The target is a nuclear transport factor 2 family protein from Sphingomonadales.

Target sequence: MAITDDNLWQAERRLWMEGAAAYDELVAPDCVMVFPGIGTMDRAGAIAGIENAPRWQELDISETRLVRFGKDVAVLAYRAEARRGDDPAYTCHCSSTYRGADAGWHLIQHQQTVTD

Starting nanobody binder, numbered sequentially along its chain: EVQLVESGGGLVQPGRSLTLSCAASGFSISDYSMGWYRQAPGKQRELVAAIGKTRINYADSVKGRFTISRDNAKNSIYLQMNSLRPEDTALYYCAAWQLVSSAENYWGQGTQVTVSS

Here is the predicted structure of the unmutated complex.
């Protein structure tokens, strides 16, 4: 099963921009996530949480790294800057891990570390 | 001032039921995801139930026994806890959050549930 680097970055962007539907498609049942303030969250909590979140209007992903481990694990690290309306930008450094299987590639880990 | 205030905890025998309530003030819960966490002494806090706009999720250990609900008009959420077991003994917290958008997440002070013979 092959996935391109661009497809993985596209999946990451969808998780920021598209809300719960992207999580339904892209997040593995065994995924573990860590968010500022609320802390560790599983798939169920994250889906409930993103459903009520306002949609980001703009997202800039920079300082990117992608590292593959064998054919079926990829780790993405990056800086995110997200904006909506007139609010100050939300800025964080992030990591995400994807695992490939017959059903496709799914997120198994994500962490955001807020920067000012 | 933002507050989440839990109520409805107490001492109950195994197999009985309790309903927890969480009333929010200073913000509208309709804009937030809400949930119940619990923490037993010496253990880490864990998510018990979460409710978004339409989606509801439960920890495996409580599925079929607990029901979360939300009433946006009363700015409140509830946790109906049936078939209670000693391992459900914990301090239960109400929480409100918005992933990837808010500077702050909100927590209540907690209400104690003790399940004991």
């Amino acid at each position: 099963m092959a996935i391109t680097d661009d497809n993985l970055w596209q999946a990451e962007r969808r998780l920021w921009m598209e809300g719960a539907a992207a999580y339904d498609e892209l997040v593995a049942p065994d995924c573990v996530m860590v968010f500022p303030g609320i802390g560790t969250m599983d798939r169920a909590g994250a889906i409930a949480g993103i459903e009520n979140a306002p949609r980001w209007q703009e997202l800039d992903i920079s300082e990117t790294r992608l590292v593959r481990f064998g054919k079926d694990v990829a780790v993405l690290a990056y800086r995110a800057e997200a904006r909506r309306g007139d609010d100050p930008a939300y800025t964080c450094h992030c990591s995400s891990t994807y695992r490939g299987a017959d059903a496709g590639w799914h997120l198994i880990q994500h962490q955001q570390t807020v920067t000012d | 001032e933002v507050q989440l205030v839990e109520s409805g905890g107490g001492l109950v025998q195994p197999g009985r039921s309790l309903t927890l309530s969480c009333a929010a003030s200073g913000f509208s819960i309709s804009d937030y995801s809400m949930g119940w966490y619990r923490q037993a002494p010496g253990k880490q806090r864990e998510l018990v139930a979460a409710i978004g706009k339409t989606r509801i999720n439960y920890a495996d250990s409580v599925k079929g026994r607990f029901t979360i609900s939300r009433d946006n008009a009363k700015n409140s959420i509830y946790l109906q806890m049936n078939s209670l077991r000693p391992e459900d003994t914990a301090l239960y917290y109400c929480a409100a959050w918005q992933l990837v958008s808010s500077a702050e997440n909100y927590w209540g002070q907690g209400t104690q549930v003790t399940v004991s013979s």

Every structure and binding outcome here is a computed prediction, not a measurement.

Is the T54Y+L99I candidate predicted to hold onto the target as well as the starting design?

Result: No, it is predicted to hold on less well. Originally, binder T54 in CDR2 hydrogen-bonds to target E51, while binder L99 in CDR3 nestles among target F35, M41, A46, G49 and I50. The candidate cannot be placed reliably, so neither edit can be singled out. The start remains the running best.

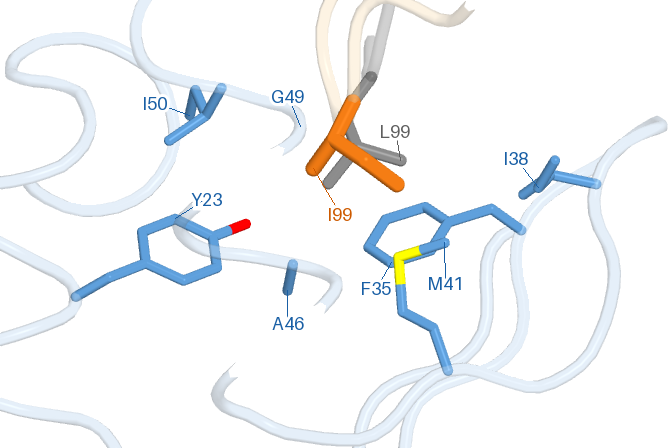
L99I near target F35, M41 and I50, with the old side chain gray, the new one orange and target residues blue. These views use one predicted model apiece and draw its polar contacts as dashes; the text goes by what most predictions agree on, which may be fewer bonds.

Does N57W+S101I outperform the running best in modelled binding?

Result: No, performance is on par. In CDR2, tryptophan extends binder position 57's contact from target A44 to G45 as well. In CDR3, binder I101 rests against target R84, replacing a backbone hydrogen bond. Target I38 gains binder L99 as a neighbour but loses framework W107. Neither edit is kept.

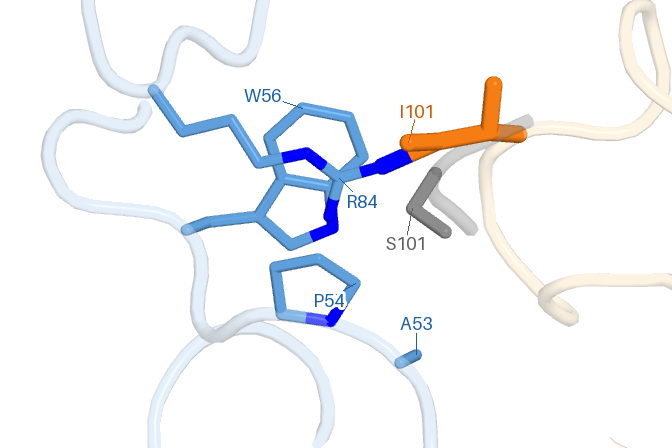
S101I beside target A53, P54, W56 and R84.

How does L99F alter predicted recognition of the target?

Result: Recognition is about the same, so leucine stays. The ring keeps most of its contacts, swaps target M41 for I38, and comes with a backbone hydrogen bond to target R84. Among other shifts, binder V100 loses target W56. This hydrophobic patch seems to accommodate a larger side chain without rewarding it.

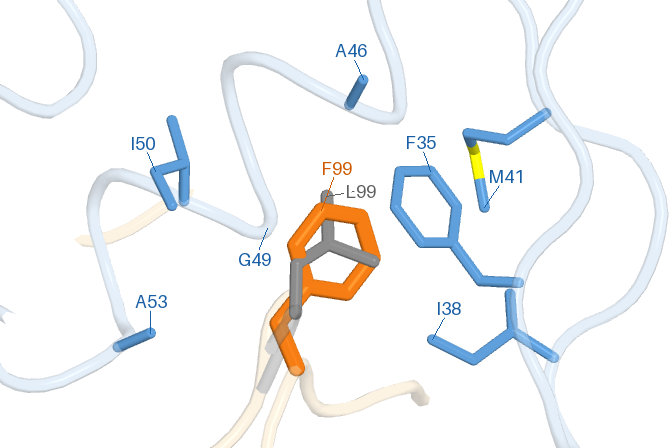
L99F among target F35, I38, M41 and I50.

Does R55K+W97M improve predicted binding?

Result: No, it is roughly neutral and is set aside. In the running best, binder R55 in CDR2 forms a salt bridge with target D24, and binder W97 in CDR3 covers target I38, M41 and G49. The edits preserve positive charge and hydrophobicity respectively, but the candidate's placement is too uncertain to say whether those contacts survive.

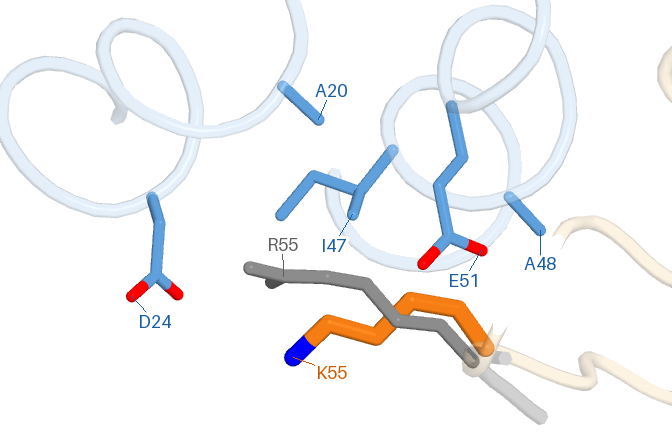
R55K near target D24, I47 and E51.

Could you say whether W97Q+N105P is favourable for predicted binding?

Result: It is unfavourable and is dropped. Glutamine puts a polar group where binder W97 meets target I38 and M41. Proline removes the hydrogen-bond donors of binder N105, a CDR3 residue that bonds to the backbone of target P36. Either could hurt, and there is no dependable model to separate them.

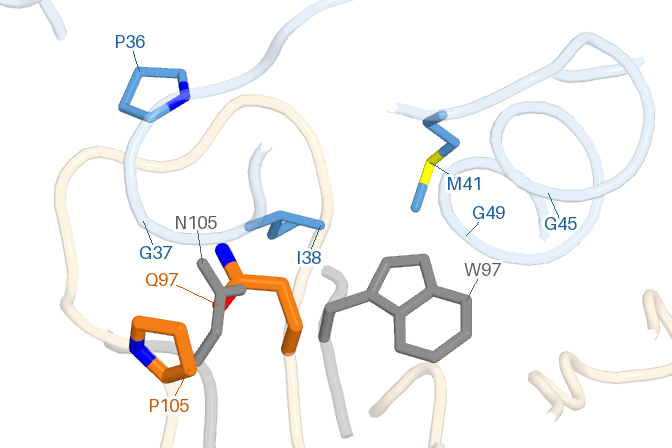
W97Q+N105P beside target P36, G37, I38 and M41.

Is modelled binding enhanced by R55Y+V100Y?

Result: No, it is essentially unaltered. Binder Y55 gives up the salt bridge to target D24 but still lies along I47 and E51. In CDR3, binder V100 touches target W16 and W56; tyrosine also reaches target F35, I50 and Q112 and hydrogen-bonds to Y23. Gains may offset losses, or both may matter little. The running best stands.

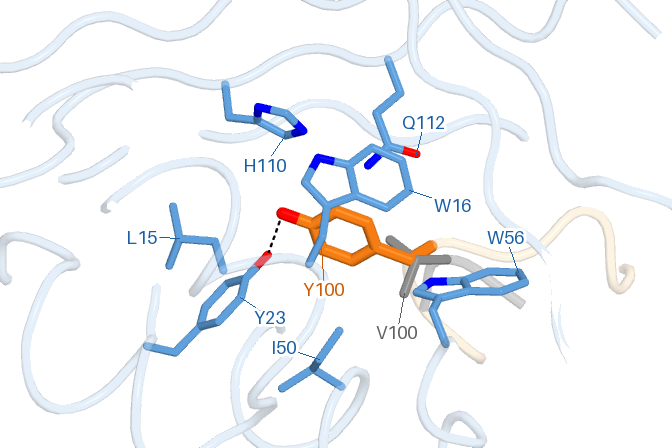
V100Y among target W16, Y23, W56 and Q112.

Is G52Q+R55N expected to hold onto the target as well as the running best?

Result: No, its predicted hold is weaker, and it is discarded. Binder G52 in CDR2 just grazes target A48, E51 and N52, so glutamine might crowd that helix. Asparagine at binder position 55 cannot form the salt bridge to target D24. Both explanations are tentative, since no trustworthy pose emerges.

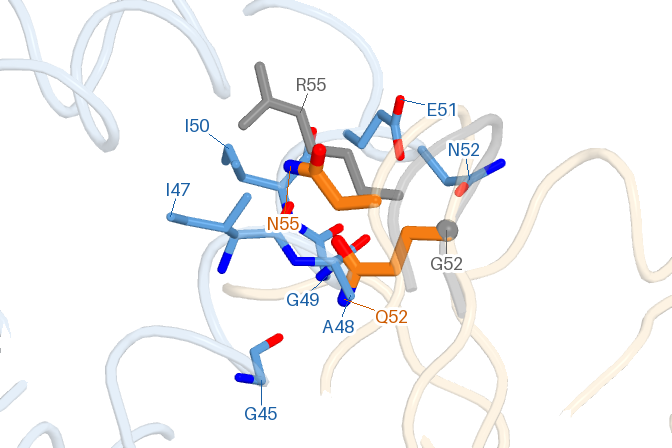
G52Q+R55N laid onto the earlier design's pose, near target I47, A48, E51 and N52.

Is it fair to say that I51M outperforms the running best in predicted binding?

Result: No, the two are on par, and isoleucine stays. Either side chain at this binder CDR2 position only brushes target A48. Binder R55 gains a salt bridge to target E51, with no evident benefit overall.

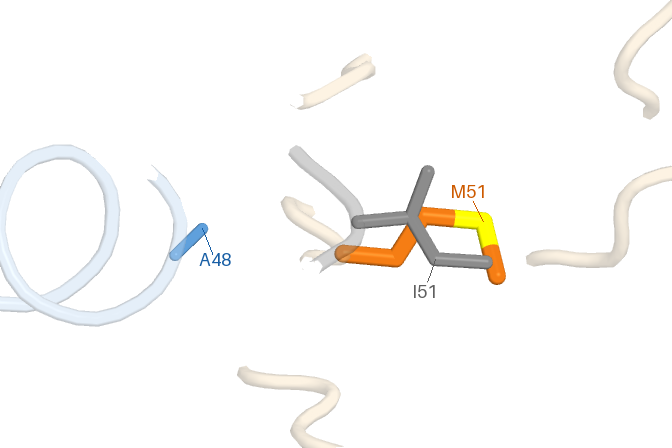
I51M beside target A48.

How does G52N change the binder's modelled recognition of the target?

Result: Recognition worsens, so glycine stays. This time the edit at binder position 52 comes alone, showing that a residue with only faint contacts can still matter. The new arrangement is uncertain, but glycine may allow a close approach to target A48, E51 and N52, or a loop shape that larger residues resist.

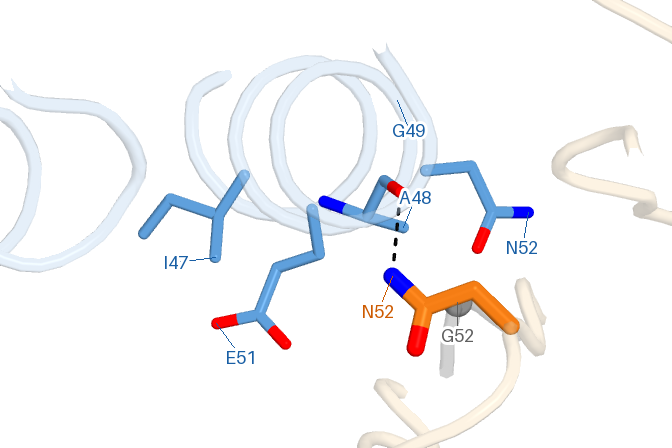
Binder G52N near target A48, E51 and N52.

Does V100R improve computed binding to the target?

Result: No, it is roughly neutral. Where valine touches target W16 and W56, arginine lies against target L15, W16, I50 and H110, hydrogen-bonds to Y23 and H110, and makes a backbone hydrogen bond with W56. The cost of burying a charge may cancel what these contacts offer. Valine is retained.

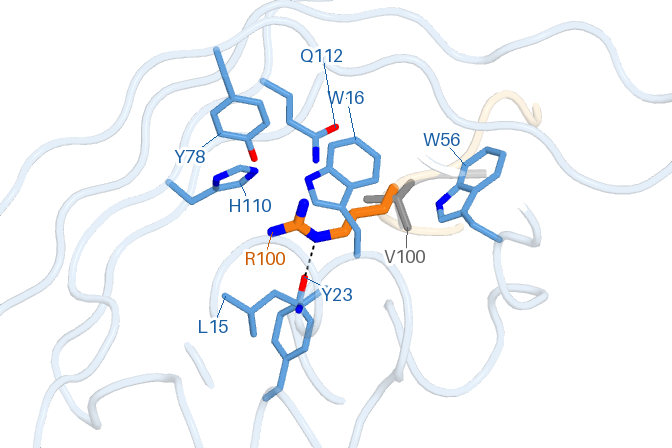
V100R among target L15, W16, Y23, W56 and H110.

Is S33N+L99V a favourable change for predicted binding?

Result: No, it is unfavourable and is not kept. Binder S33 in CDR1 hydrogen-bonds to target N52 and the backbone of A48 and G49, a close fit that asparagine might disturb. Valine has less reach than binder L99 toward target F35 and I50. With paired edits and no reliable pose, the cause remains open.

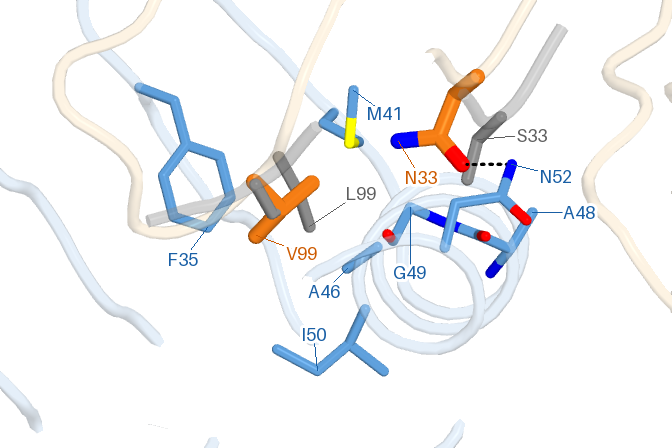
S33N+L99V near target F35, A48, G49, I50 and N52.

Is predicted binding enhanced by W97N+S101L?

Result: No, it is diminished, and the start is still the running best. Asparagine removes the binder's broad ring from target I38, M41 and G49, while leucine adds bulk where binder S101 makes a backbone hydrogen bond to target R84. The new contacts are unresolved, although both candidates with a polar amide at binder position 97 fare worse.

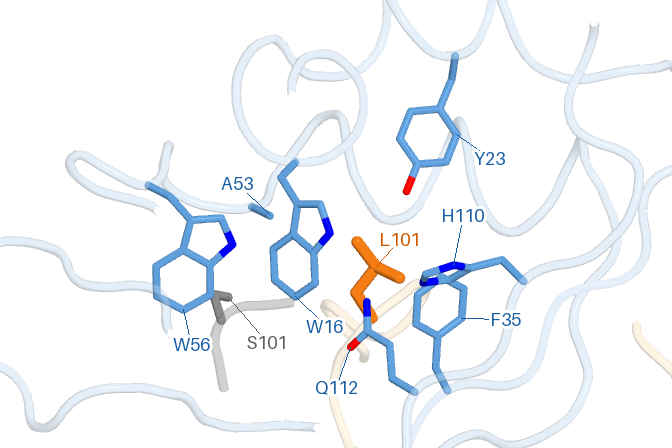
S101L laid onto the earlier design's pose, near target W16, Y23, F35 and W56.

Does the N57A candidate still hold onto the target as well in the model?

Result: Yes, and it is predicted to hold even better. Binder position 57 still touches target A44, while binder R55 picks up target A48 and binder Q98 picks up target A53. A methyl group may suit this small nonpolar surface better than an amide and let neighbours settle closer. N57A becomes the running best.

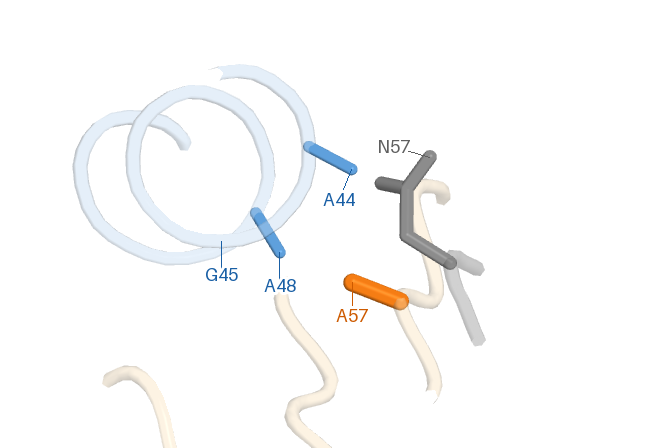
N57A beside target A44, G45 and A48.

Does adding N105V outperform the running best in computed binding?

Result: Yes, it comes out ahead. Binder position 105 loses its hydrogen bond to the backbone of target P36 and now sits against G37 as well as I38; binder Q98 lets go of target A53. Nonpolar packing appears to suit this target loop better than the polar bond. N105V is carried forward with N57A.

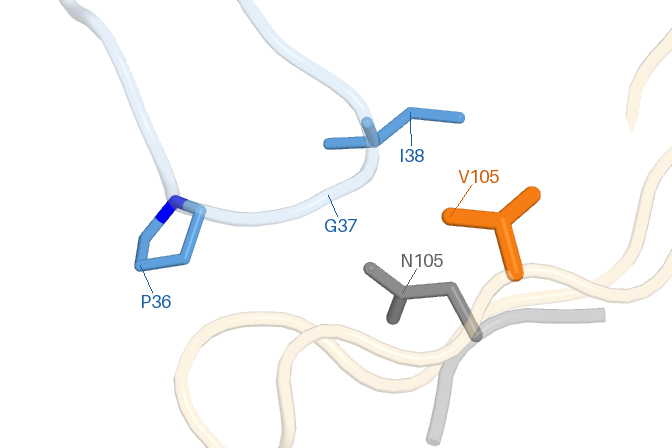
N105V beside target P36, G37 and I38.

How does V100M+S102N alter predicted recognition?

Result: Recognition improves, and both edits join the running best. In the preceding model, binder V100 touches only target F35. Methionine also reaches target W16, I50, W56, Y90 and Q112, with a backbone hydrogen bond to R84. Binder S102 in CDR3 scarcely meets target P36, whereas asparagine hydrogen-bonds to the backbone of target A89. Either edit, or both, could supply the gain.

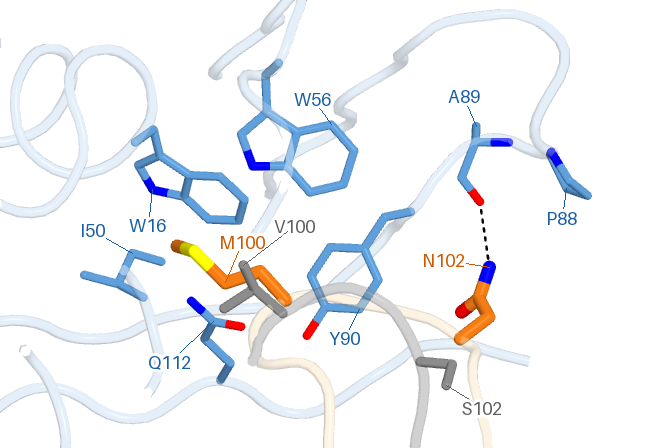
V100M+S102N among target W16, W56, A89 and Y90.

Does W97V improve modelled binding?

Result: No, it makes predicted binding worse and is rejected. Binder W97 spans target I38 and M41, but valine reaches only I38. Binder L99 takes up contact with target M41, and binder S33 with target G49, without making up the difference. Hydrophobicity alone seems insufficient at position 97, where size probably matters too.

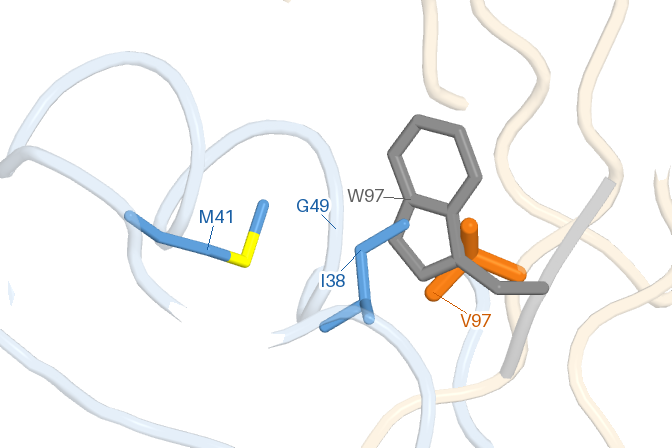
W97V beside target I38, M41 and G49.

Would you expect W97F+M100V to be favourable for predicted binding?

Result: Yes, it is favourable, and both edits are kept. Binder F97 retains target I38 and M41 and adds G49. Binder V100 keeps methionine's packing partners but loses the backbone hydrogen bond to target R84. Binder N102 gains contact with target Y90 and a hydrogen bond to the backbone of P88. The loop may seat better, though neither edit is tested alone.

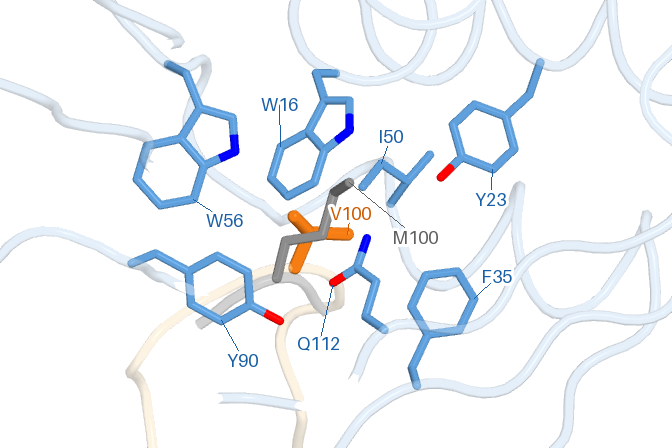
M100V among target W16, F35, I50, W56 and Y90.

Is computed binding enhanced by S30G?

Result: No, it is essentially unaltered, and serine stays. This binder CDR1 position makes a backbone hydrogen bond to target N52 with either residue, which may explain why the side chain is dispensable.

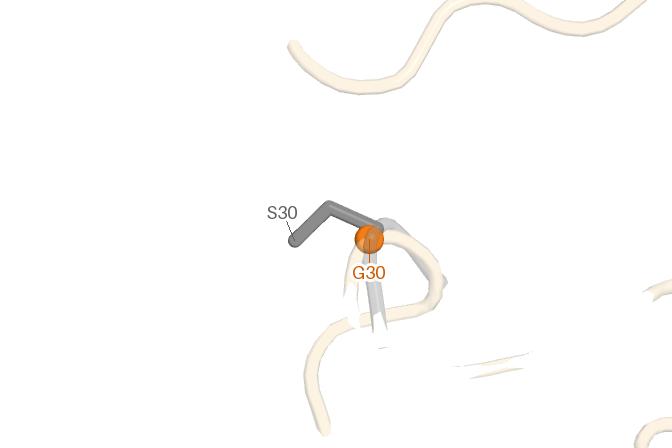
S30G, with no target residue close enough to be drawn.

The overall best design carries N57A+W97F+S102N+N105V. It is predicted to bind far better than the start, and its interface is modelled with confidence.

Final sequence: EVQLVESGGGLVQPGRSLTLSCAASGFSISDYSMGWYRQAPGKQRELVAAIGKTRIAYADSVKGRFTISRDNAKNSIYLQMNSLRPEDTALYYCAAFQLVSNAEVYWGQGTQVTVSS

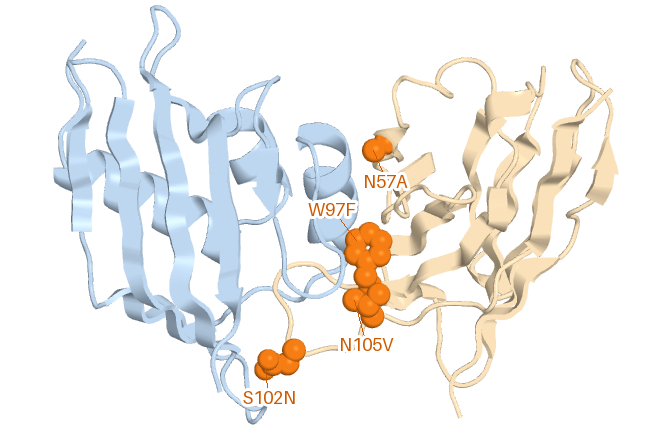
The whole final complex, with the target pale blue, the binder pale orange and side chains that differ from the start as orange spheres.

The predictions favour a binder whose CDR3 lays nonpolar side chains across the target's hydrophobic surface. Binder position 97 does best with an aromatic ring over target I38, M41 and G49. Methionine may be tolerated, but valine falls short, as do the pairs containing polar amides there. Binder position 99 accepts leucine or phenylalanine against target F35 and I50; the beta-branched alternatives appear only in pairs that fare worse. Valine suffices at binder position 100, beside target W16 and W56, where larger residues bring no clear gain of their own. Valine is also favoured at binder position 105, against target G37 and I38, while binder N102 offers hydrogen bonds to the target backbone at P88 and A89.

Along the target helix from A44 to N52, the predictions favour small binder residues: alanine at 57, glycine at 52 and, less certainly, serine at 33. Binder K53, T54 and R55 hydrogen-bond to target E51, and R55 forms salt bridges with target D24 and E51, although its charge may not be essential. The clearest things to avoid are replacing binder G52 with a bulkier residue, shrinking position 97 to a short side chain, and assuming that extra contacts mean stronger predicted binding.